# Designing a minibinder against ribosomal protein eL22

The target is eL22, a protein of the large ribosomal subunit, and the binder is an 81-residue miniprotein.

Target: MAVKPVSTPKAAKRVFKIDCSLPLGDSIFDMDNFQQYIASRIKVNGKTANLGEDIVVEADGDFLNVTTTIAFSKRYLKYLTKKFLKKNNFRDYMRVSATGSYTYTIKYFDLEGGDEEFEGEEEEN

Starting binder: SEEEEIEAAFVALMEELVEEYGAEVFEQYPGLSAEDQVDILMQILLMILFEEFGDLTEEQEDRYTDLIDEAAKARIKELRQ

Predicted complex (target, then binder):
């Protein structure tokens, strides 16, 4: 029997998340376009739209979830997300940061260090 | 320095993998655009290289990803011409 040359080994199920809540809340980010872009750029056996059961790309509220049962690098998601932001001219305003072992968050650039909203909140001393 | 040694080891492995996997991607997917070939190559390289170098800061990962992207694009361009 013929043996296929390139195979991605099965792996434990993982859910990778991209938190898009900030740009979605400002109505400048199109989750459907982002979902389609990510799904179109992840290749299985060199083909788009061949994700099948191995990789599932779904929007869940303000998050884009990528569920995998094969070996997959979260750094490729960061790479694709940055390309999407550049393609849509968002890179001047937005960055992609790791906020968990399997989570990236799309954030705005912070011009002042980010403390202008709160000026005295104290929960404990 | 330790960071310089890590980067040198990373680049050495990256260059070897770009040469080998770049040729493999080009040969196996001749009908795809250059952009698609680069993306397949990037998906492979990011998986392998960051498995081998697992204790990097986010800043190092960003910088090394830019190096990989530049090398992958250059390799695919070379192979197509």

The target's site is rich in positive charge. Its helices supply R41, R75, K78, K82 and K83, along with the aromatic Y76 and Y79. Loops contribute K43–G46 and A71–S73, and a strand adds S97 and A98. The binder meets this surface mainly with its second and third helices.

All structures and binding changes here are computed, and none has been checked by experiment. Each step mutates the parent, meaning the best design so far.

## E35→R + F50→V

What is the predicted effect of E35→R + F50→V on binding? Decline.

In the binder's second helix, E35 forms salt bridges with the target's R41 and K83. Arginine loses both and puts a positive charge beside R41, a likely penalty. The binder's V50 still touches target R75, as the phenylalanine did.

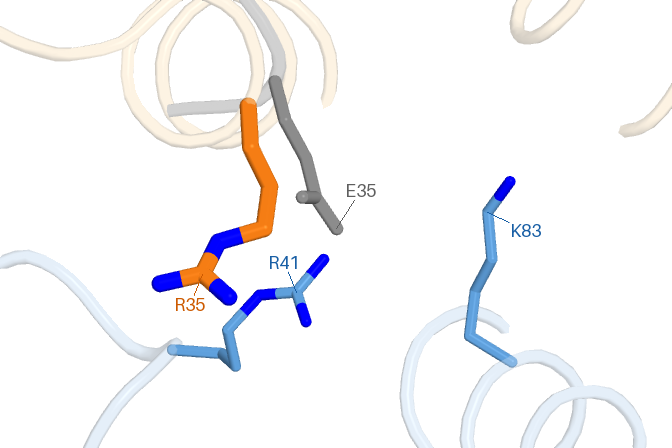
E35→R near target R41 and K83, with the old side chain gray, the new one orange and target residues blue. Here and below, any dashes link polar atoms that lie close in one sampled model; the discussion ignores those that don't recur across predictions.

## L46→I + D69→E

True or false: L46→I + D69→E weakens predicted binding? False, it strengthens it.

The binder's L46, in helix two, rests against target Y76 and Y79; isoleucine keeps both and also reaches R75. In helix three, E69 stays against target Y79 but lacks the aspartate's hydrogen bond. The branched isoleucine may fit better, though either mutation could be responsible. Both enter the parent.

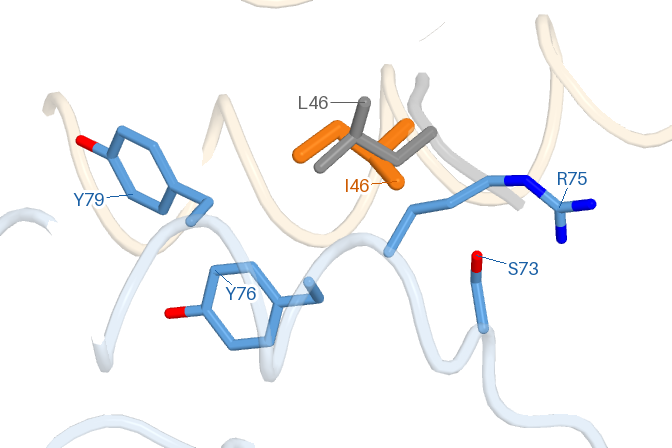
L46→I beside target R75, Y76 and Y79.

## D39→N + I46→A

Would you expect D39→N + I46→A to bind more tightly or more loosely than the parent? Far more loosely, by prediction.

No reliable complex emerges, so only the old contacts can guide us. The binder's D39, in helix two, bridges target R41 and K83 and hydrogen-bonds to Y79. Asparagine removes its charge, while alanine removes most of the side chain that meets the target's tyrosines.

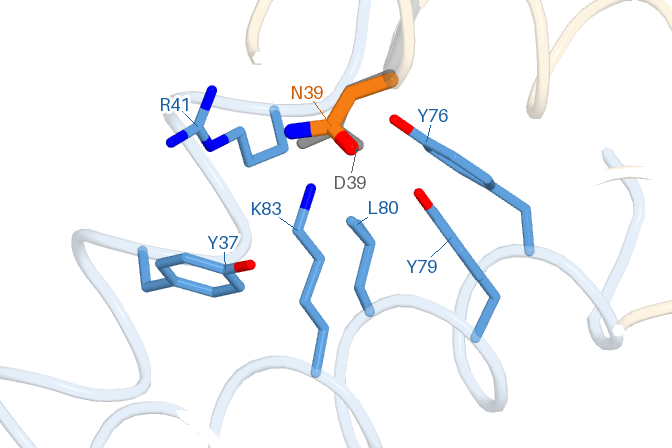
D39→N overlaid on the parent's pose, with target R41, Y76, Y79 and K83.

## D36→S + D39→F

Assume D36→S + D39→F is introduced: is binding predicted to drop? Yes, steeply.

Both binder aspartates give up their salt bridges to target R41, and the binder shifts position. Serine bonds to the target's K43–N45 backbone, and phenylalanine lies against its I42, V44, I55, F72 and Y76. These new contacts apparently cannot replace the charge pairing.

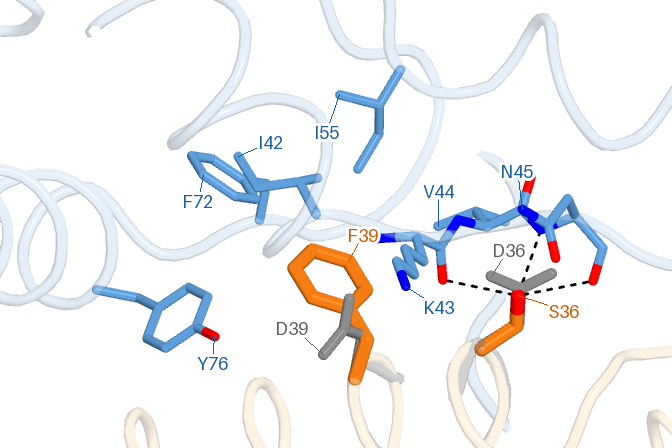
D36→S + D39→F, with the parent overlaid on the new pose, near target K43, V44, F72 and Y76.

## Q43→Y + E61→K

Which word describes the computed binding change for Q43→Y + E61→K? Decline.

In helix two, binder Q43 hydrogen-bonds to the backbone of target K43; tyrosine bonds to that of A71 instead. In helix three, E61→K turns a salt bridge with target R75 into a meeting of like charges. Binder E58 also switches from target K78 to R75. Either mutation could contribute.

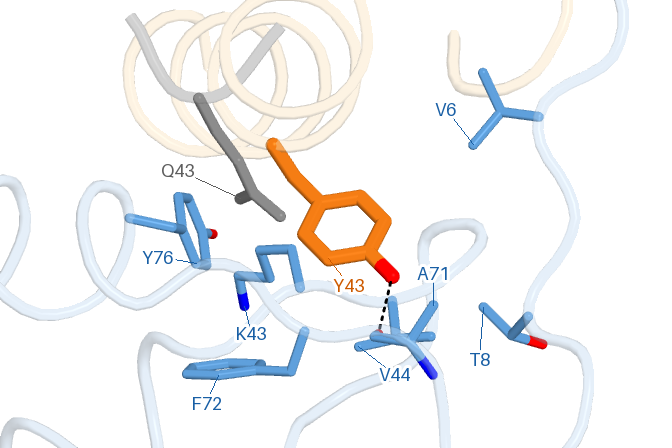
Q43→Y among target K43, V44, A71 and Y76.

## D39→W + E69→I

True or false: D39→W + E69→I makes a weaker binder in the model? True, much weaker.

The model finds no dependable placement. Tryptophan puts a bulky, neutral ring where binder D39 paired with target R41 and K83, which plausibly disrupts the site. What isoleucine does to the contact with target Y79 is unknown.

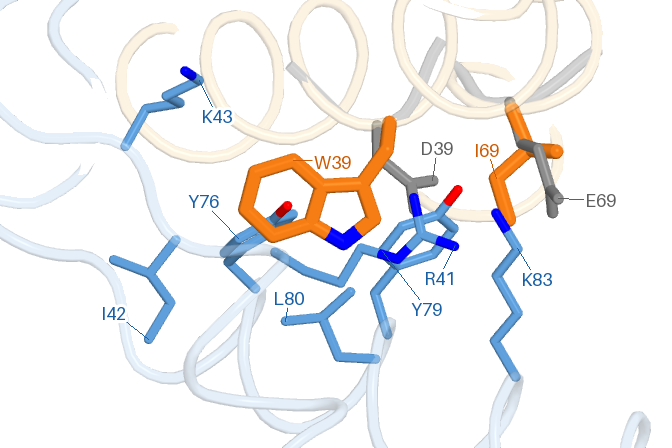
D39→W + E69→I overlaid on the parent's pose, near target R41, Y79 and K83.

## E35→Y + Q43→Y

Is E35→Y + Q43→Y predicted to hold the target more tightly or more loosely? Much more loosely.

The binder's Y35 touches target R41 and hydrogen-bonds to K83, but the glutamate's salt bridges to those residues and K87 are gone. Binder Y43 again trades the backbone of target K43 for that of A71. Polar contact seems a poor substitute for complementary charge.

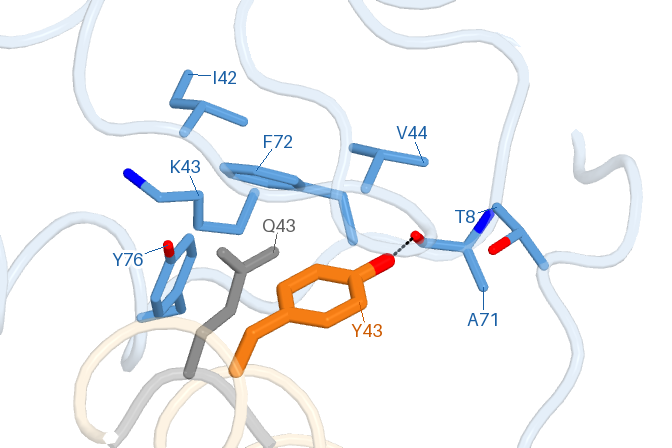
Q43→Y with target K43, A71, F72 and Y76.

## Q43→N + E52→K

Suppose we make Q43→N + E52→K: does predicted binding fall? No, it rises.

The shorter asparagine keeps the glutamine's bond to the target K43 backbone and its contact with Y76, while binder D39 gains packing against target Y79. Binder position 52, at the far end of helix two, has no lasting target contact before or after. A compact amide may let the helix settle better, but its effect is not isolated. Both mutations are carried forward.

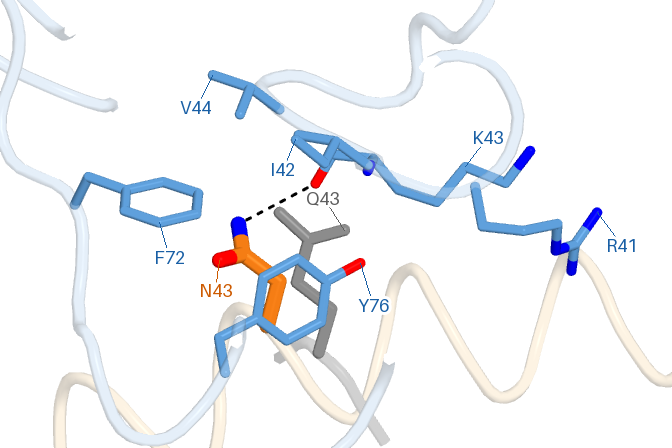
Q43→N near target I42, K43 and Y76.

## F50→L + D62→I

What verdict sums up predicted binding after F50→L + D62→I? Decline, and a severe one.

In the parent, F50 leans on target R75, and D62 in helix three pairs with target K78. The variant has no trustworthy docked structure. Losing an aromatic face beside arginine, or an acid beside lysine, could each explain this.

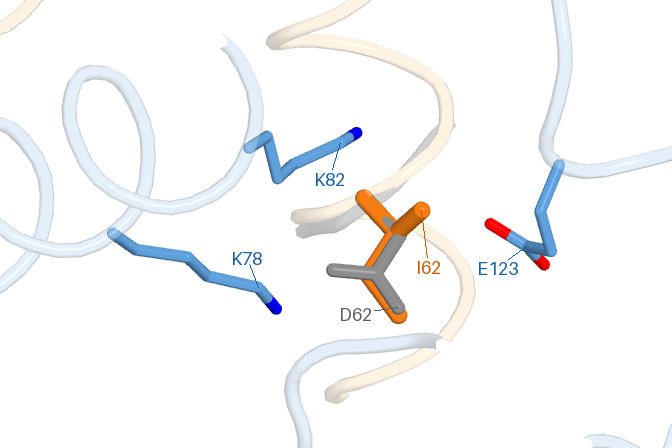
D62→I near target K78 and K82.

## Q28→E + N43→Q

True or false: Q28→E + N43→Q lowers computed affinity? True.

Binder Q28, in helix one, only grazes target P5, whereas glutamate forms a salt bridge with K4. The restored glutamine keeps the bond to the target K43 backbone, but the binder shifts. The result fits a preference for asparagine, though the contacts do not clearly explain it.

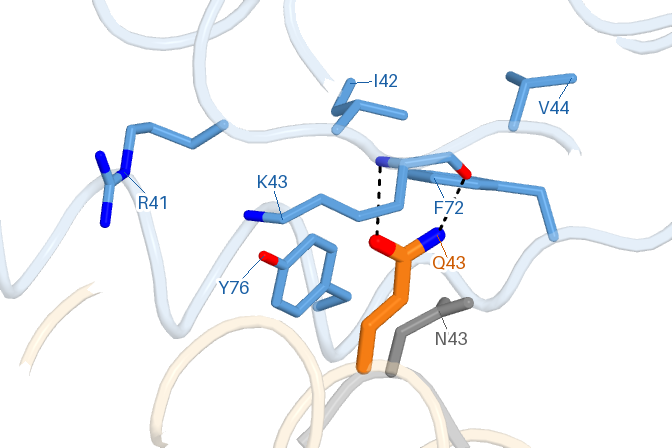
N43→Q beside target K43 and Y76.

## M47→H + E61→Q

Can you tell whether M47→H + E61→Q tightens or loosens modelled binding? It loosens it.

Binder M47, in helix two, lies against target A71 and F72; histidine finds no steady partner. Binder Q61 keeps only a hydrogen bond and packing with target R75. The binder's E58 and D62 now pair with that arginine, and E58 leaves target S97 and A98, so the cost may extend to neighbors.

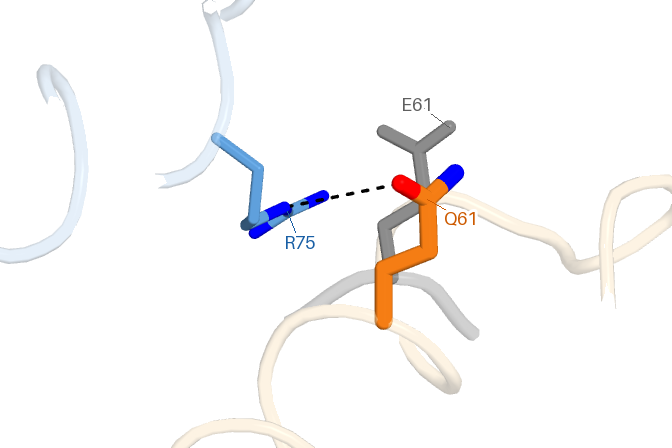
E61→Q beside target R75.

## M42→T + M47→N

With M42→T + M47→N in place, is binding expected to drop? Yes, it is.

In helix two, threonine retains the methionine's contact with target Y79. Asparagine swaps packing on target A71 and F72 for a hydrogen bond to S73. The binder moves, and its I46 loses target Y76. Long, nonpolar side chains probably seat this helix better.

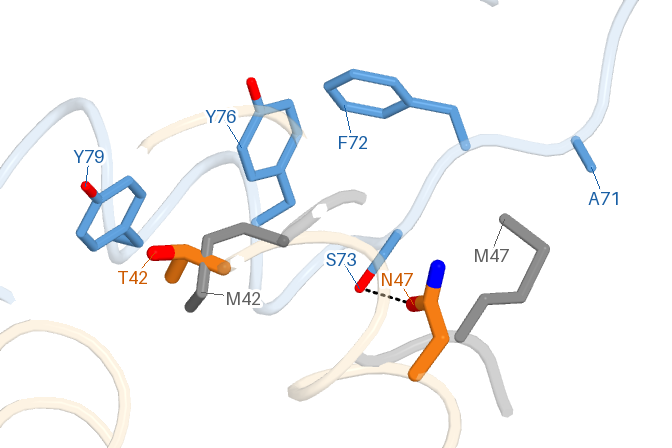
M42→T + M47→N with target A71, F72, S73 and Y79.

## E20→L + I46→W

How does predicted binding respond to E20→L + I46→W? Decline, by a wide margin.

Binder position 20, in helix one, makes no regular target contact in either form. Tryptophan keeps target R75 but loses Y76 and Y79, and binder E58 loses target K78. The ring is probably too large for the space isoleucine fills.

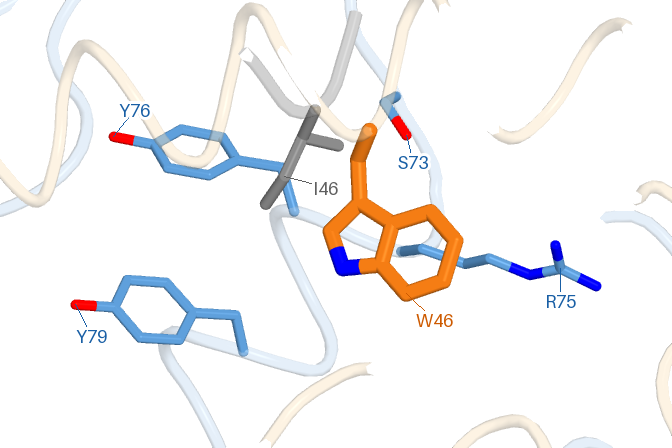
I46→W near target R75, Y76 and Y79.

## E58→D + E61→Q

True or false: E58→D + E61→Q is predicted to weaken binding? True, greatly.

Binder E58, early in helix three, pairs with target K78, touches S97 and A98, and bonds to the A98 backbone. Aspartate, one carbon shorter, keeps only the salt bridge. Binder Q61 again gives up charge pairing with target R75. Reach as well as charge seems to matter here.

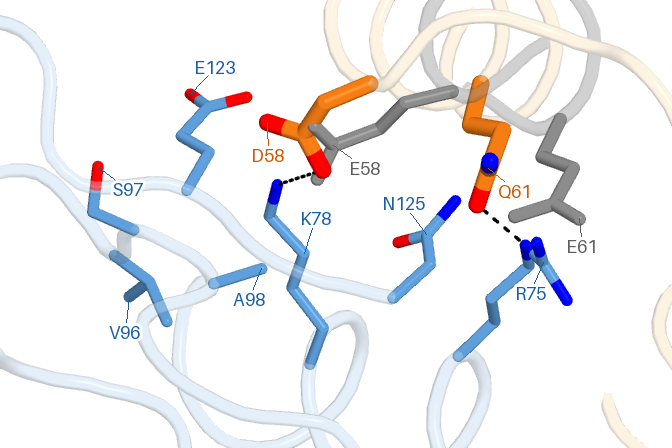
E58→D + E61→Q with target R75, K78, S97 and A98.

## D39→N + M47→P

Would D39→N + M47→P bind more tightly or more loosely in the model? Far more loosely.

No credible binding arrangement is found. Asparagine removes the charge facing target R41 and K83. Proline replaces the side chain that meets target A71 and F72, and may also kink the binder's second helix.

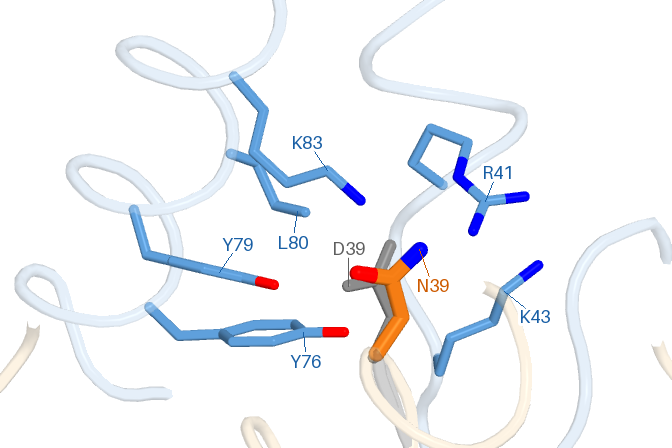
D39→N overlaid on the parent's pose, near target R41, Y79 and K83.

## E35→Q + D36→E

Assume we introduce E35→Q + D36→E: does computed binding drop? Yes.

The binder's E35 bridges target R41 and K83, and its D36 bridges R41 and K43. Both replacements merely brush the target, and binder D39 also loses target K83. Since D36→E preserves charge, this cluster may depend on geometry too.

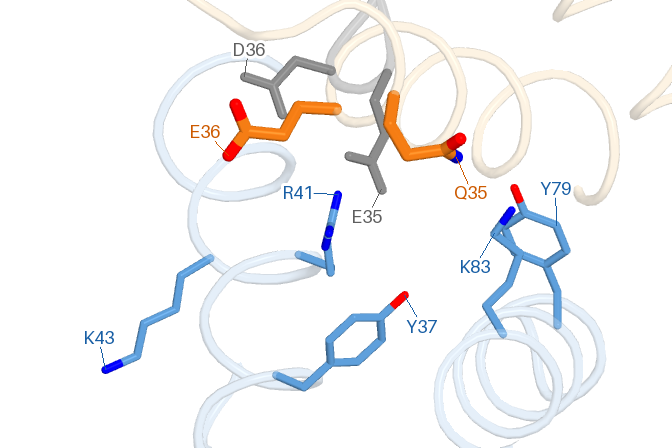
E35→Q + D36→E near target R41, K43 and K83.

## The resulting design

The best design carries Q43→N + L46→I + E52→K + D69→E. It is predicted to bind far better than the start, with a confidently modelled interface.

Final binder: SEEEEIEAAFVALMEELVEEYGAEVFEQYPGLSAEDQVDILMNILIMILFEKFGDLTEEQEDRYTDLIEEAAKARIKELRQ

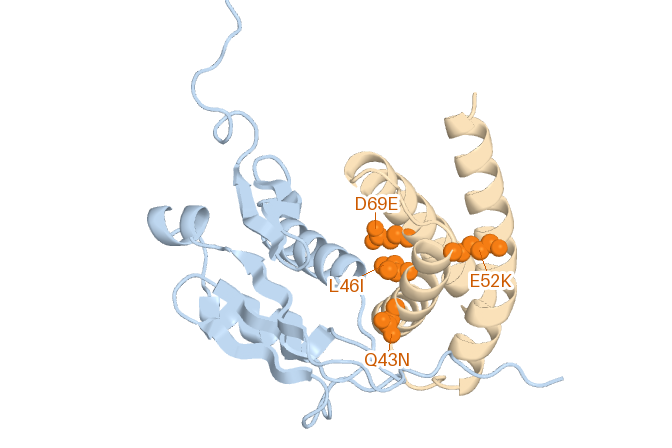
The final complex, target pale blue and binder pale orange, with changed side chains as orange spheres.

## What this target wants

The predictions favor two acidic clusters on the binder. E35, D36 and D39 face the target's R41, K43 and K83, while E58, E61 and D62 face its R75 and K78. The full length of glutamate at binder position 58 also reaches the target's strand.

Between the clusters, the predictions favor nonpolar packing: binder M42 and I46 against the target's tyrosines, M47 against its A71 and F72, and F50 against its R75. A short amide at binder position 43 suits the backbone of target K43, and binder E69 rests on target Y79.

Because the mutations come in pairs, these preferences are inferences. They argue against neutralizing or reversing the acids, placing bulky rings at binder positions 39, 43 or 46, and putting polar residues or proline at 47.